User: A phenylalanine on one of the target's helices is ringed by side chains from my starting nanobody. The target is coiled-coil-helix-coiled-coil-helix domain-containing protein 7 from Polyphaga, possibly just one domain.

Target: MKNKNAELYNPCLKEQNLTYKCYDRNNYDREKCFFEIENYKACKKFWGEVSSFRRRQGIKPLLPPVEEREKIREEYLTKKNKQN

Starting nanobody: QVQLVESGGGLVQAGDSLRLSCAASGRTSGTLLIAWFRQAPGKEREFVAAIFSNVDRTYYADSVRGRFTISKDNAKNTVNLRMNSLKSEDTAIYYCAALVVTSASTYTESSEYDYWGQGTQVTVSS

The two are predicted to dock like this:
């Protein structure tokens, strides 16, 4: 059993690491890392919304398996575009 | 779905100014970053400038900083690129693109952008 790949529990691991790398390069300057921070925040908001939807529908697991995440993201973005 | 239509391209002389516009229509959830890319013959698309749709935060490639200004007009739902002090090396097809800011690795890579316009030609003669 591989003990917990961080990706399993954190669907925004890439975005989080990009933010940390930006901070490391820029002496923790938030203004220089504005894009990375906003990208990470938006990622967390998105997967929070997906989990909330799945909870309301009785779907488990609340956080989709890693292999399903890209497809779910694409479908969600397409559906949101049409709804607007 | 977001649709993007560029306008304002043309033939100008070095030193001239030109203003490109990108008309956006449709909607998406989340924050958009609207960018201009350009592609000269035989080269890859390169990042020029970007602006967030919901805040006044802008980004510029080093090659255009100080000469180009990106701005938005929320009433007209357009993003504009004012290009001053044009040089022959600015000759390219200019594309408007939109990135949904959720899972991007960077804003300077064209492969990260979700929506694209058809492009408008800018030719700068010496």

Reply: That is target F35, contacted by binder L33, F52, L99, V101 and Y107. Numbering runs sequentially along each chain. Every structure and outcome here is computed, not measured. Each step mutates the template, the best binder so far.

User: Should I prioritize R to L at position 27 with S to G at 29?

Reply: No particular reason; predicted binding is about unchanged. Binder R27 loses target N84 and position 29 loses its faint touch on K80, while binder L32 gains target F35 and N39. Neither mutation is kept.

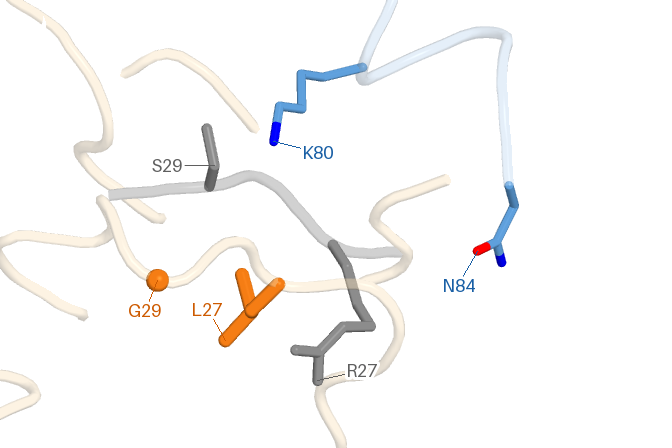
R to L at 27 and S to G at 29 near target K80 and N84, with old side chains gray, new ones orange and target residues blue. Here and below, any dashes link polar atoms that lie close in one sampled model; some don't hold up in repeat predictions, and the text doesn't count them.

User: Classify the effect of R to S at position 27, T to S at 28, Y to V at 59 and V to H at 101.

Reply: Decreased predicted binding, with no reliable pose. Binder V101 lies against target F35 and N39, where polar histidine may fit poorly, but no mutation is isolated.

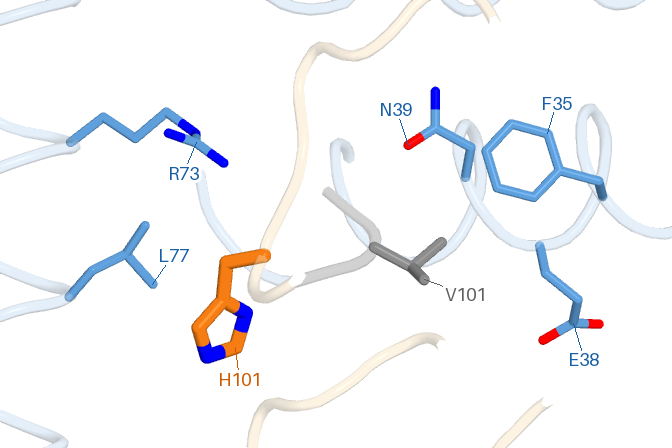
V to H at 101, overlaid on the template's pose, near target F35 and N39.

User: Might S to R at position 29, V to M at 55, R to S at 57 and Y to S at 107 wreck binding?

Reply: Yes, binding is predicted to worsen greatly, and the pose is uncertain. Serines probably cannot replace binder R57's salt bridge to target E31 or binder Y107's ring against F35.

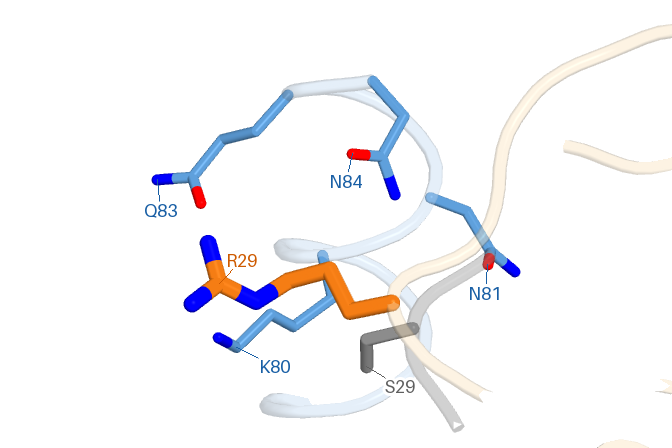
S to R at 29, overlaid on the template's pose, near target K80 and N81.

User: What would you anticipate from T to I at position 31, V to A at 55, V to P at 100 and T to F at 102?

Reply: Essentially no predicted change. Binder F102 keeps the backbone hydrogen bond to target N39 and adds E15, C43, F46 and R73, but binder S103 loses its bond to target K14. Gains and losses may cancel, and the template stays.

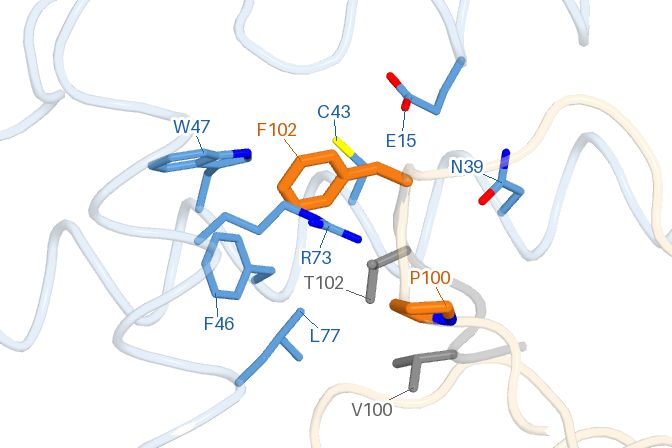
T to F at 102 and V to P at 100 near target C43, F46, R73 and L77.

User: Estimate the effect of R to W at position 57 with S to N at 103.

Reply: It likely impairs binding severely, leaving no dependable pose. Tryptophan cannot form binder R57's salt bridge to target E31, and asparagine may disturb binder S103's hydrogen bond to target R73.

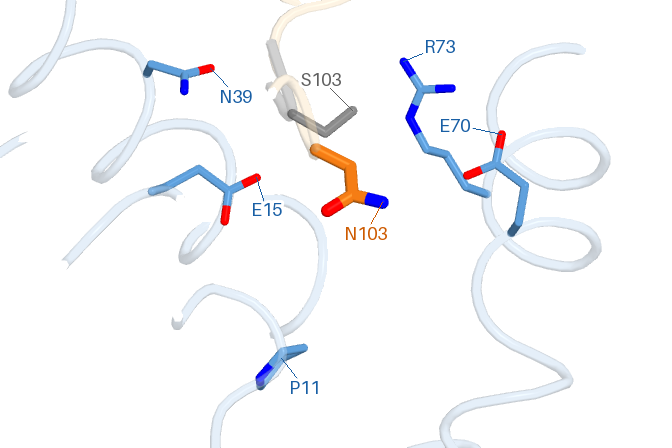
S to N at 103 near target N39, E70 and R73.

User: Does affinity drop with F to M at position 52, R to Y at 57, A to G at 104 and S to T at 105?

Reply: Yes, predicted affinity is far lower, and placement is unresolved. The binder gives up R57's charge and F52's ring, which rests against target F34, F35 and E38. Either could matter.

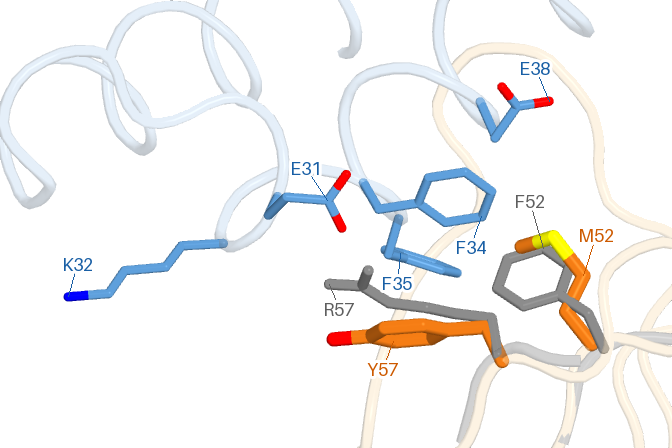
R to Y at 57 and F to M at 52, overlaid on the template's pose, near target E31, F34 and F35.

User: Is R to G at position 27 with S to F at 29 worth prioritizing?

Reply: Yes; predicted binding rises sharply, and this becomes the template. In CDR1, S29 only grazes target K80, whereas F29 nestles among target F46, E49, Y76, L77 and K80. The backbones of binder T28 and F29 also hydrogen-bond to target N81. The ring plausibly fills a largely hydrophobic pocket, while G27, giving up target N84, may let the loop settle.

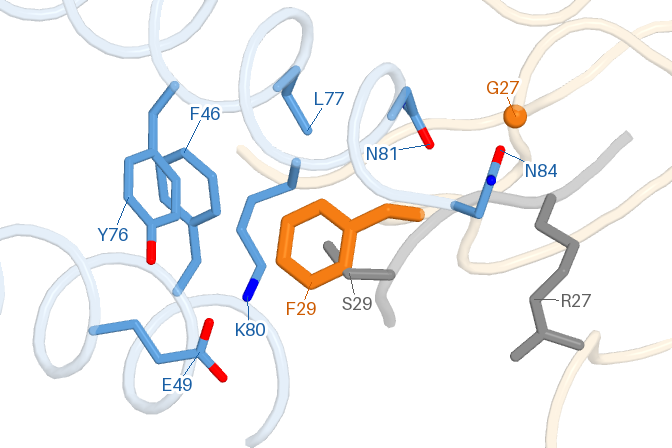
S to F at 29 and R to G at 27 near target F46, Y76, L77 and N81.

User: How would you classify G to E at position 27, Y to F at 59, V to I at 101 and Y to N at 107?

Reply: Greatly decreased predicted binding, without a trustworthy pose. In this template, binder Y59 hydrogen-bonds to target F35's backbone, probably through the hydroxyl that phenylalanine lacks. Isoleucine might also crowd binder V101's place against target A42 and F46.

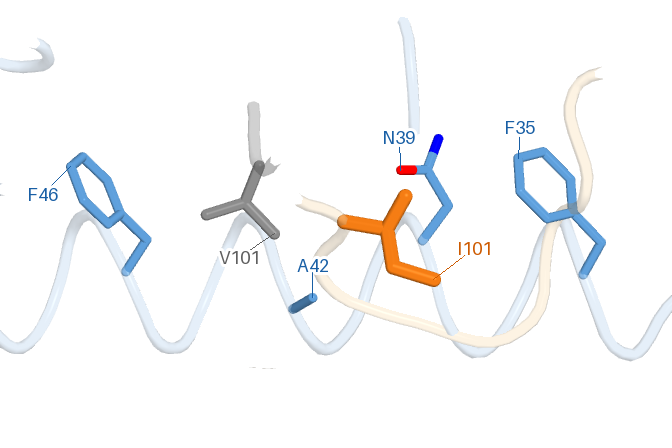
V to I at 101, overlaid on the template's pose, near target A42 and F46.

User: Should I worry about V to L at position 100, T to V at 102, S to R at 103 and Y to H at 115?

Reply: No, they are predicted to enhance binding, and all four enter the template. Binder V102 swaps a hydroxyl for a methyl, keeping target C43 and F46 and adding W47 and R73. Binder R103 retains the backbone bond to target K14 and gains a salt bridge to E70. These CDR3 gains seem the likeliest cause, since binder L100 only brushes target R73 and L77, and binder H115 has no lasting contact.

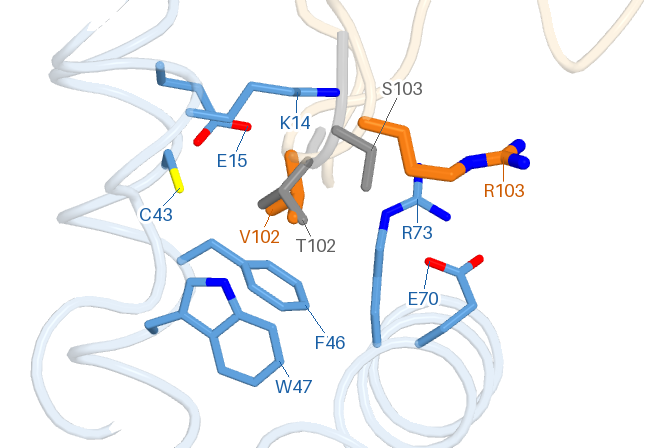
T to V at 102 and S to R at 103 near target F46, W47 and E70.

User: What would you expect from F to Y at position 52, R to L at 57, L to I at 99 and L to I at 100?

Reply: A steep predicted decline, with no credible pose. Leucine removes the charge facing target E31, while the changes at binder 52 and 99 may upset the fit around target F35.

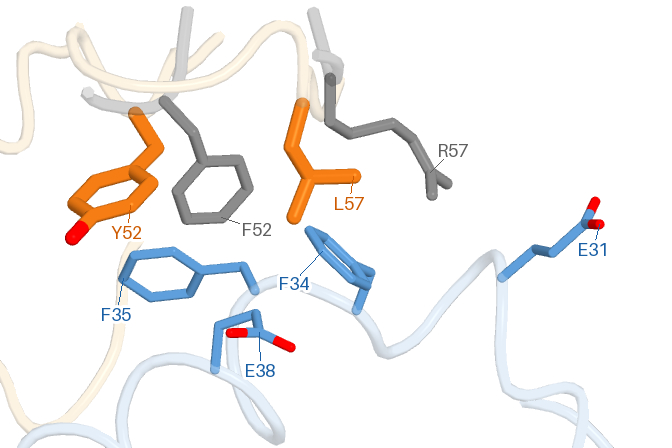
F to Y at 52 and R to L at 57 near target E31, F34 and F35.

User: Does G to R at position 27 with L to I at 100 improve, impair or maintain binding?

Reply: It likely impairs it badly. Binder R27 and I100 make firmer contact with target N81 and L77 respectively, yet binder F29 loses target F46 and E49. Either mutation may be nudging the ring out of its pocket.

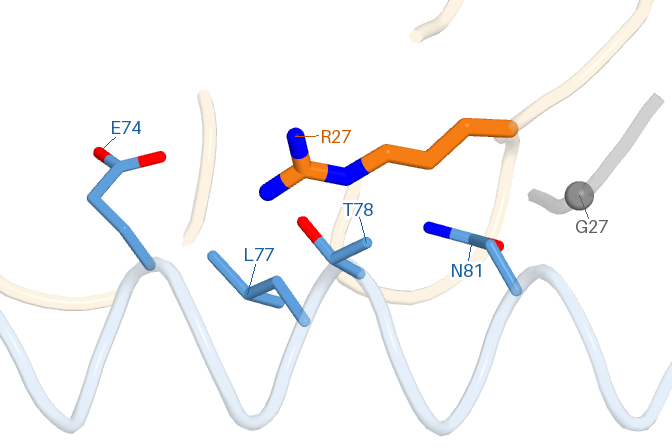
G to R at 27 near target L77 and N81.

User: Is less affinity retained with F to V at position 29, L to F at 99, Y to H at 107 and D to I at 114?

Reply: Yes, far less is predicted, and no pose is convincing. Valine is probably too short for binder F29's pocket, isoleucine forfeits binder D114's salt bridge to target R73, and two side chains against target F35 also change.

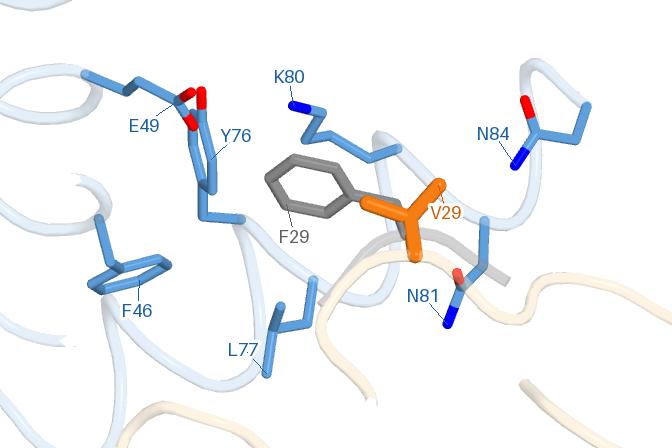
F to V at 29 near target F46, Y76 and L77.

User: Should I prioritize G to M at position 30 with F to G at 52?

Reply: No; predicted binding falls sharply. Binder G52 abandons target F34, F35 and E38. Binder M30 reaches target F46 while binder F29 loses F46 and E49, suggesting competition for that space.

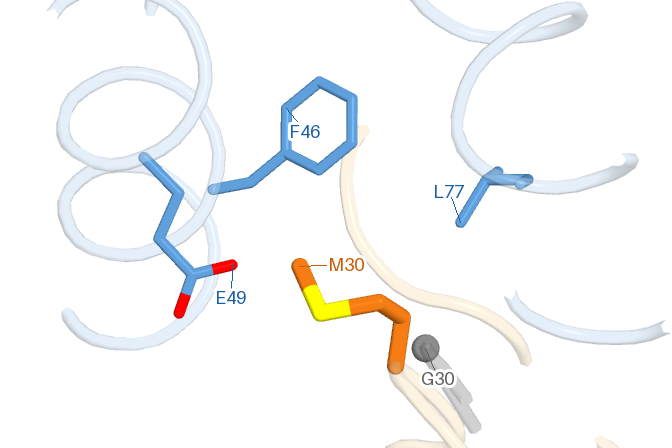
G to M at 30 near target F46, E49 and L77.

User: Classify G to A at position 27, L to H at 32, F to Y at 52 and L to I at 100.

Reply: Greatly decreased predicted binding, with a shifted pose. Binder H32 loses leucine's contacts with target F35 and N39, Y52 keeps only target F34, and binder F29 slips off target F46 and E49. Both hydrophobic patches appear disturbed.

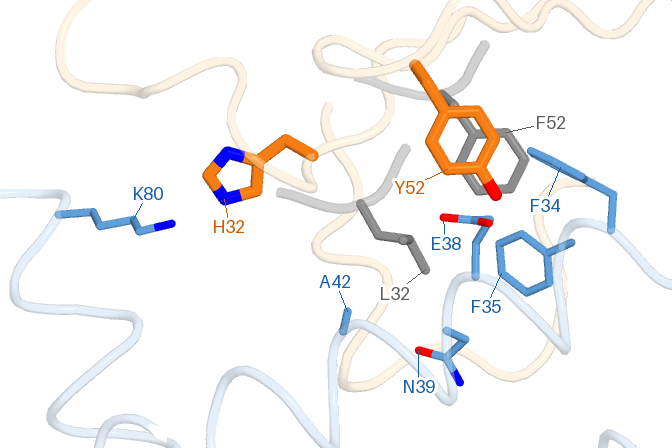
F to Y at 52 and L to H at 32 near target F34, F35 and N39.

User: Could F to W at position 52, L to Y at 100, V to I at 102 and Y to F at 107 hurt binding?

Reply: Yes, it is predicted to worsen greatly. Binder W52, I102 and F107 keep the same partners, and Y100 adds a hydrogen bond to target N81. However, binder R103 shifts from target E70 toward E74, and binder D114 loses its bridge to target R73. These contacts only partly explain so large a drop.

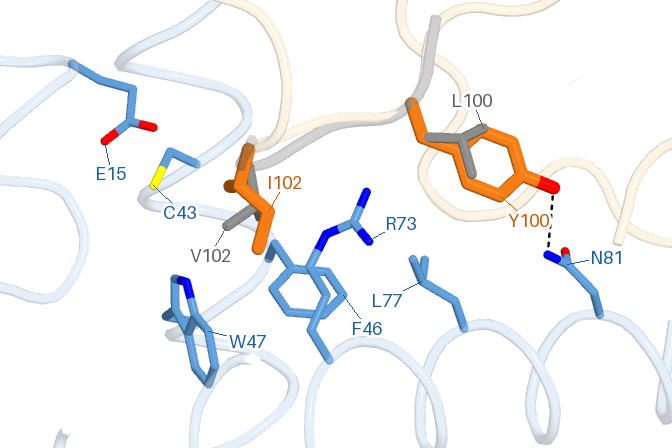
V to I at 102 and L to Y at 100 near target F46, W47, L77 and N81.

User: What do you anticipate from F to M at position 29, L to S at 32, Y to G at 59 and Y to F at 107?

Reply: A large predicted decline, with the pose in doubt. Methionine may fill binder F29's pocket less well, while serine and glycine strip away side chains that meet target F35.

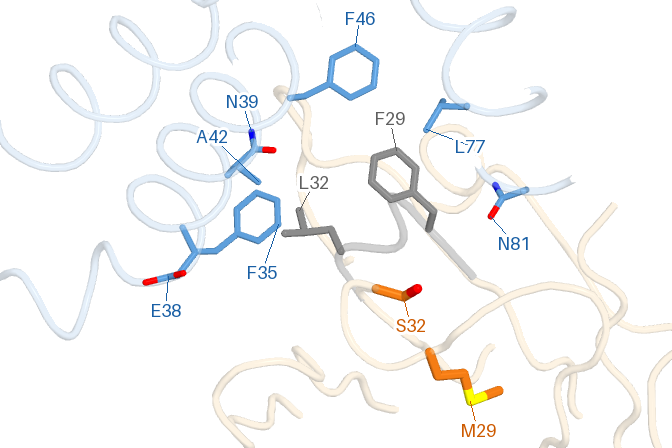
F to M at 29 and L to S at 32, overlaid on the template's pose, near target F35 and F46.

User: Estimate the effect of F to L at position 52 with V to L at 102.

Reply: It likely impairs binding severely. Binder L52 loses target E38, and binder L102 leaves the C43, F46 and W47 patch for target L18 and F35. Binder F29 also loses target F46 and Y76. Shape seems to matter, beyond hydrophobicity alone.

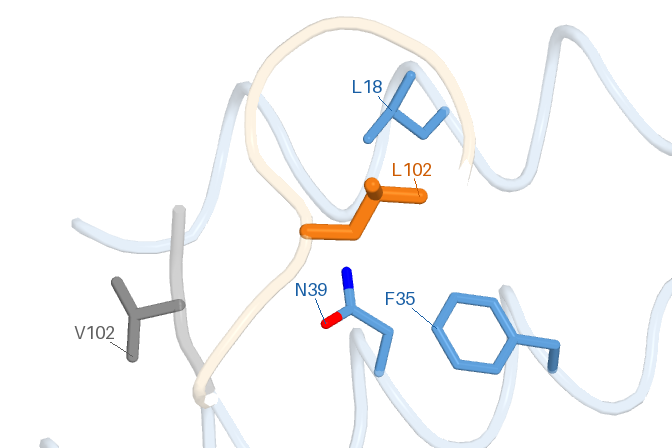
V to L at 102, with the template overlaid on the new pose, near target L18, F35 and N39.

User: Does L to V at position 33 with F to N at 52 retain less affinity?

Reply: Yes, much less is predicted, with no secure pose. Both binder residues contact target F35, and smaller replacements, one polar, probably leave it poorly covered.

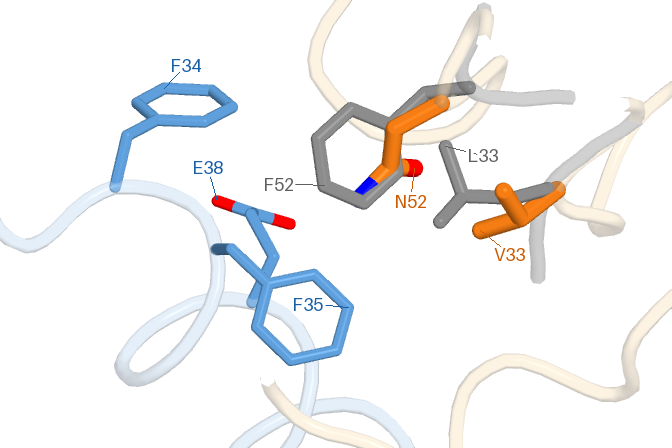
F to N at 52 and L to V at 33, overlaid on the template's pose, near target F34, F35 and E38.

User: Which design is best overall, and what does this target want?

Reply: The template carrying G27, F29, L100, V102, R103 and H115 is predicted to bind far better than the start, with moderate confidence in its interface.

Final nanobody: QVQLVESGGGLVQAGDSLRLSCAASGGTFGTLLIAWFRQAPGKEREFVAAIFSNVDRTYYADSVRGRFTISKDNAKNTVNLRMNSLKSEDTAIYYCAALLVVRASTYTESSEYDHWGQGTQVTVSS

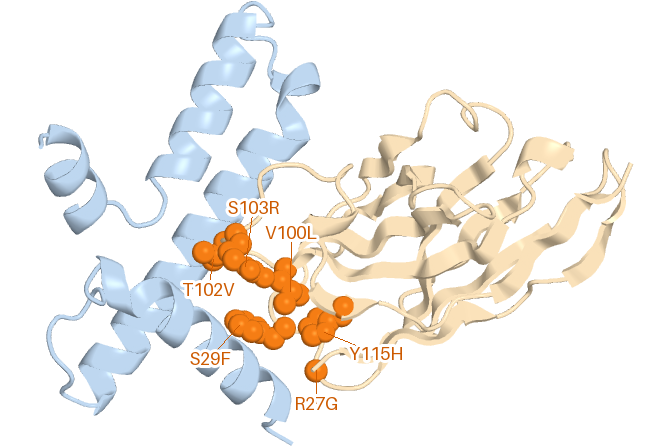
The whole final complex, with the target pale blue, the binder pale orange and side chains that differ from the start as orange spheres.

The predictions favor covering two hydrophobic patches. Around target F34 and F35, keep binder F52, supported by L32, L33, L99 and Y107. Around target F46, they favor an aromatic ring at binder 29 and compact valines at 101 and 102. Charges complement these patches: binder R57 pairs with target E31, R103 with E70, and D114 with R73.

They argue against replacing binder F52 or R57, enlarging G27 or G30, or reshaping L100 and V102. Mutations always come in groups here, so each preference is an inference, but added contacts that coincide with F29 slipping from target F46 consistently fare worse.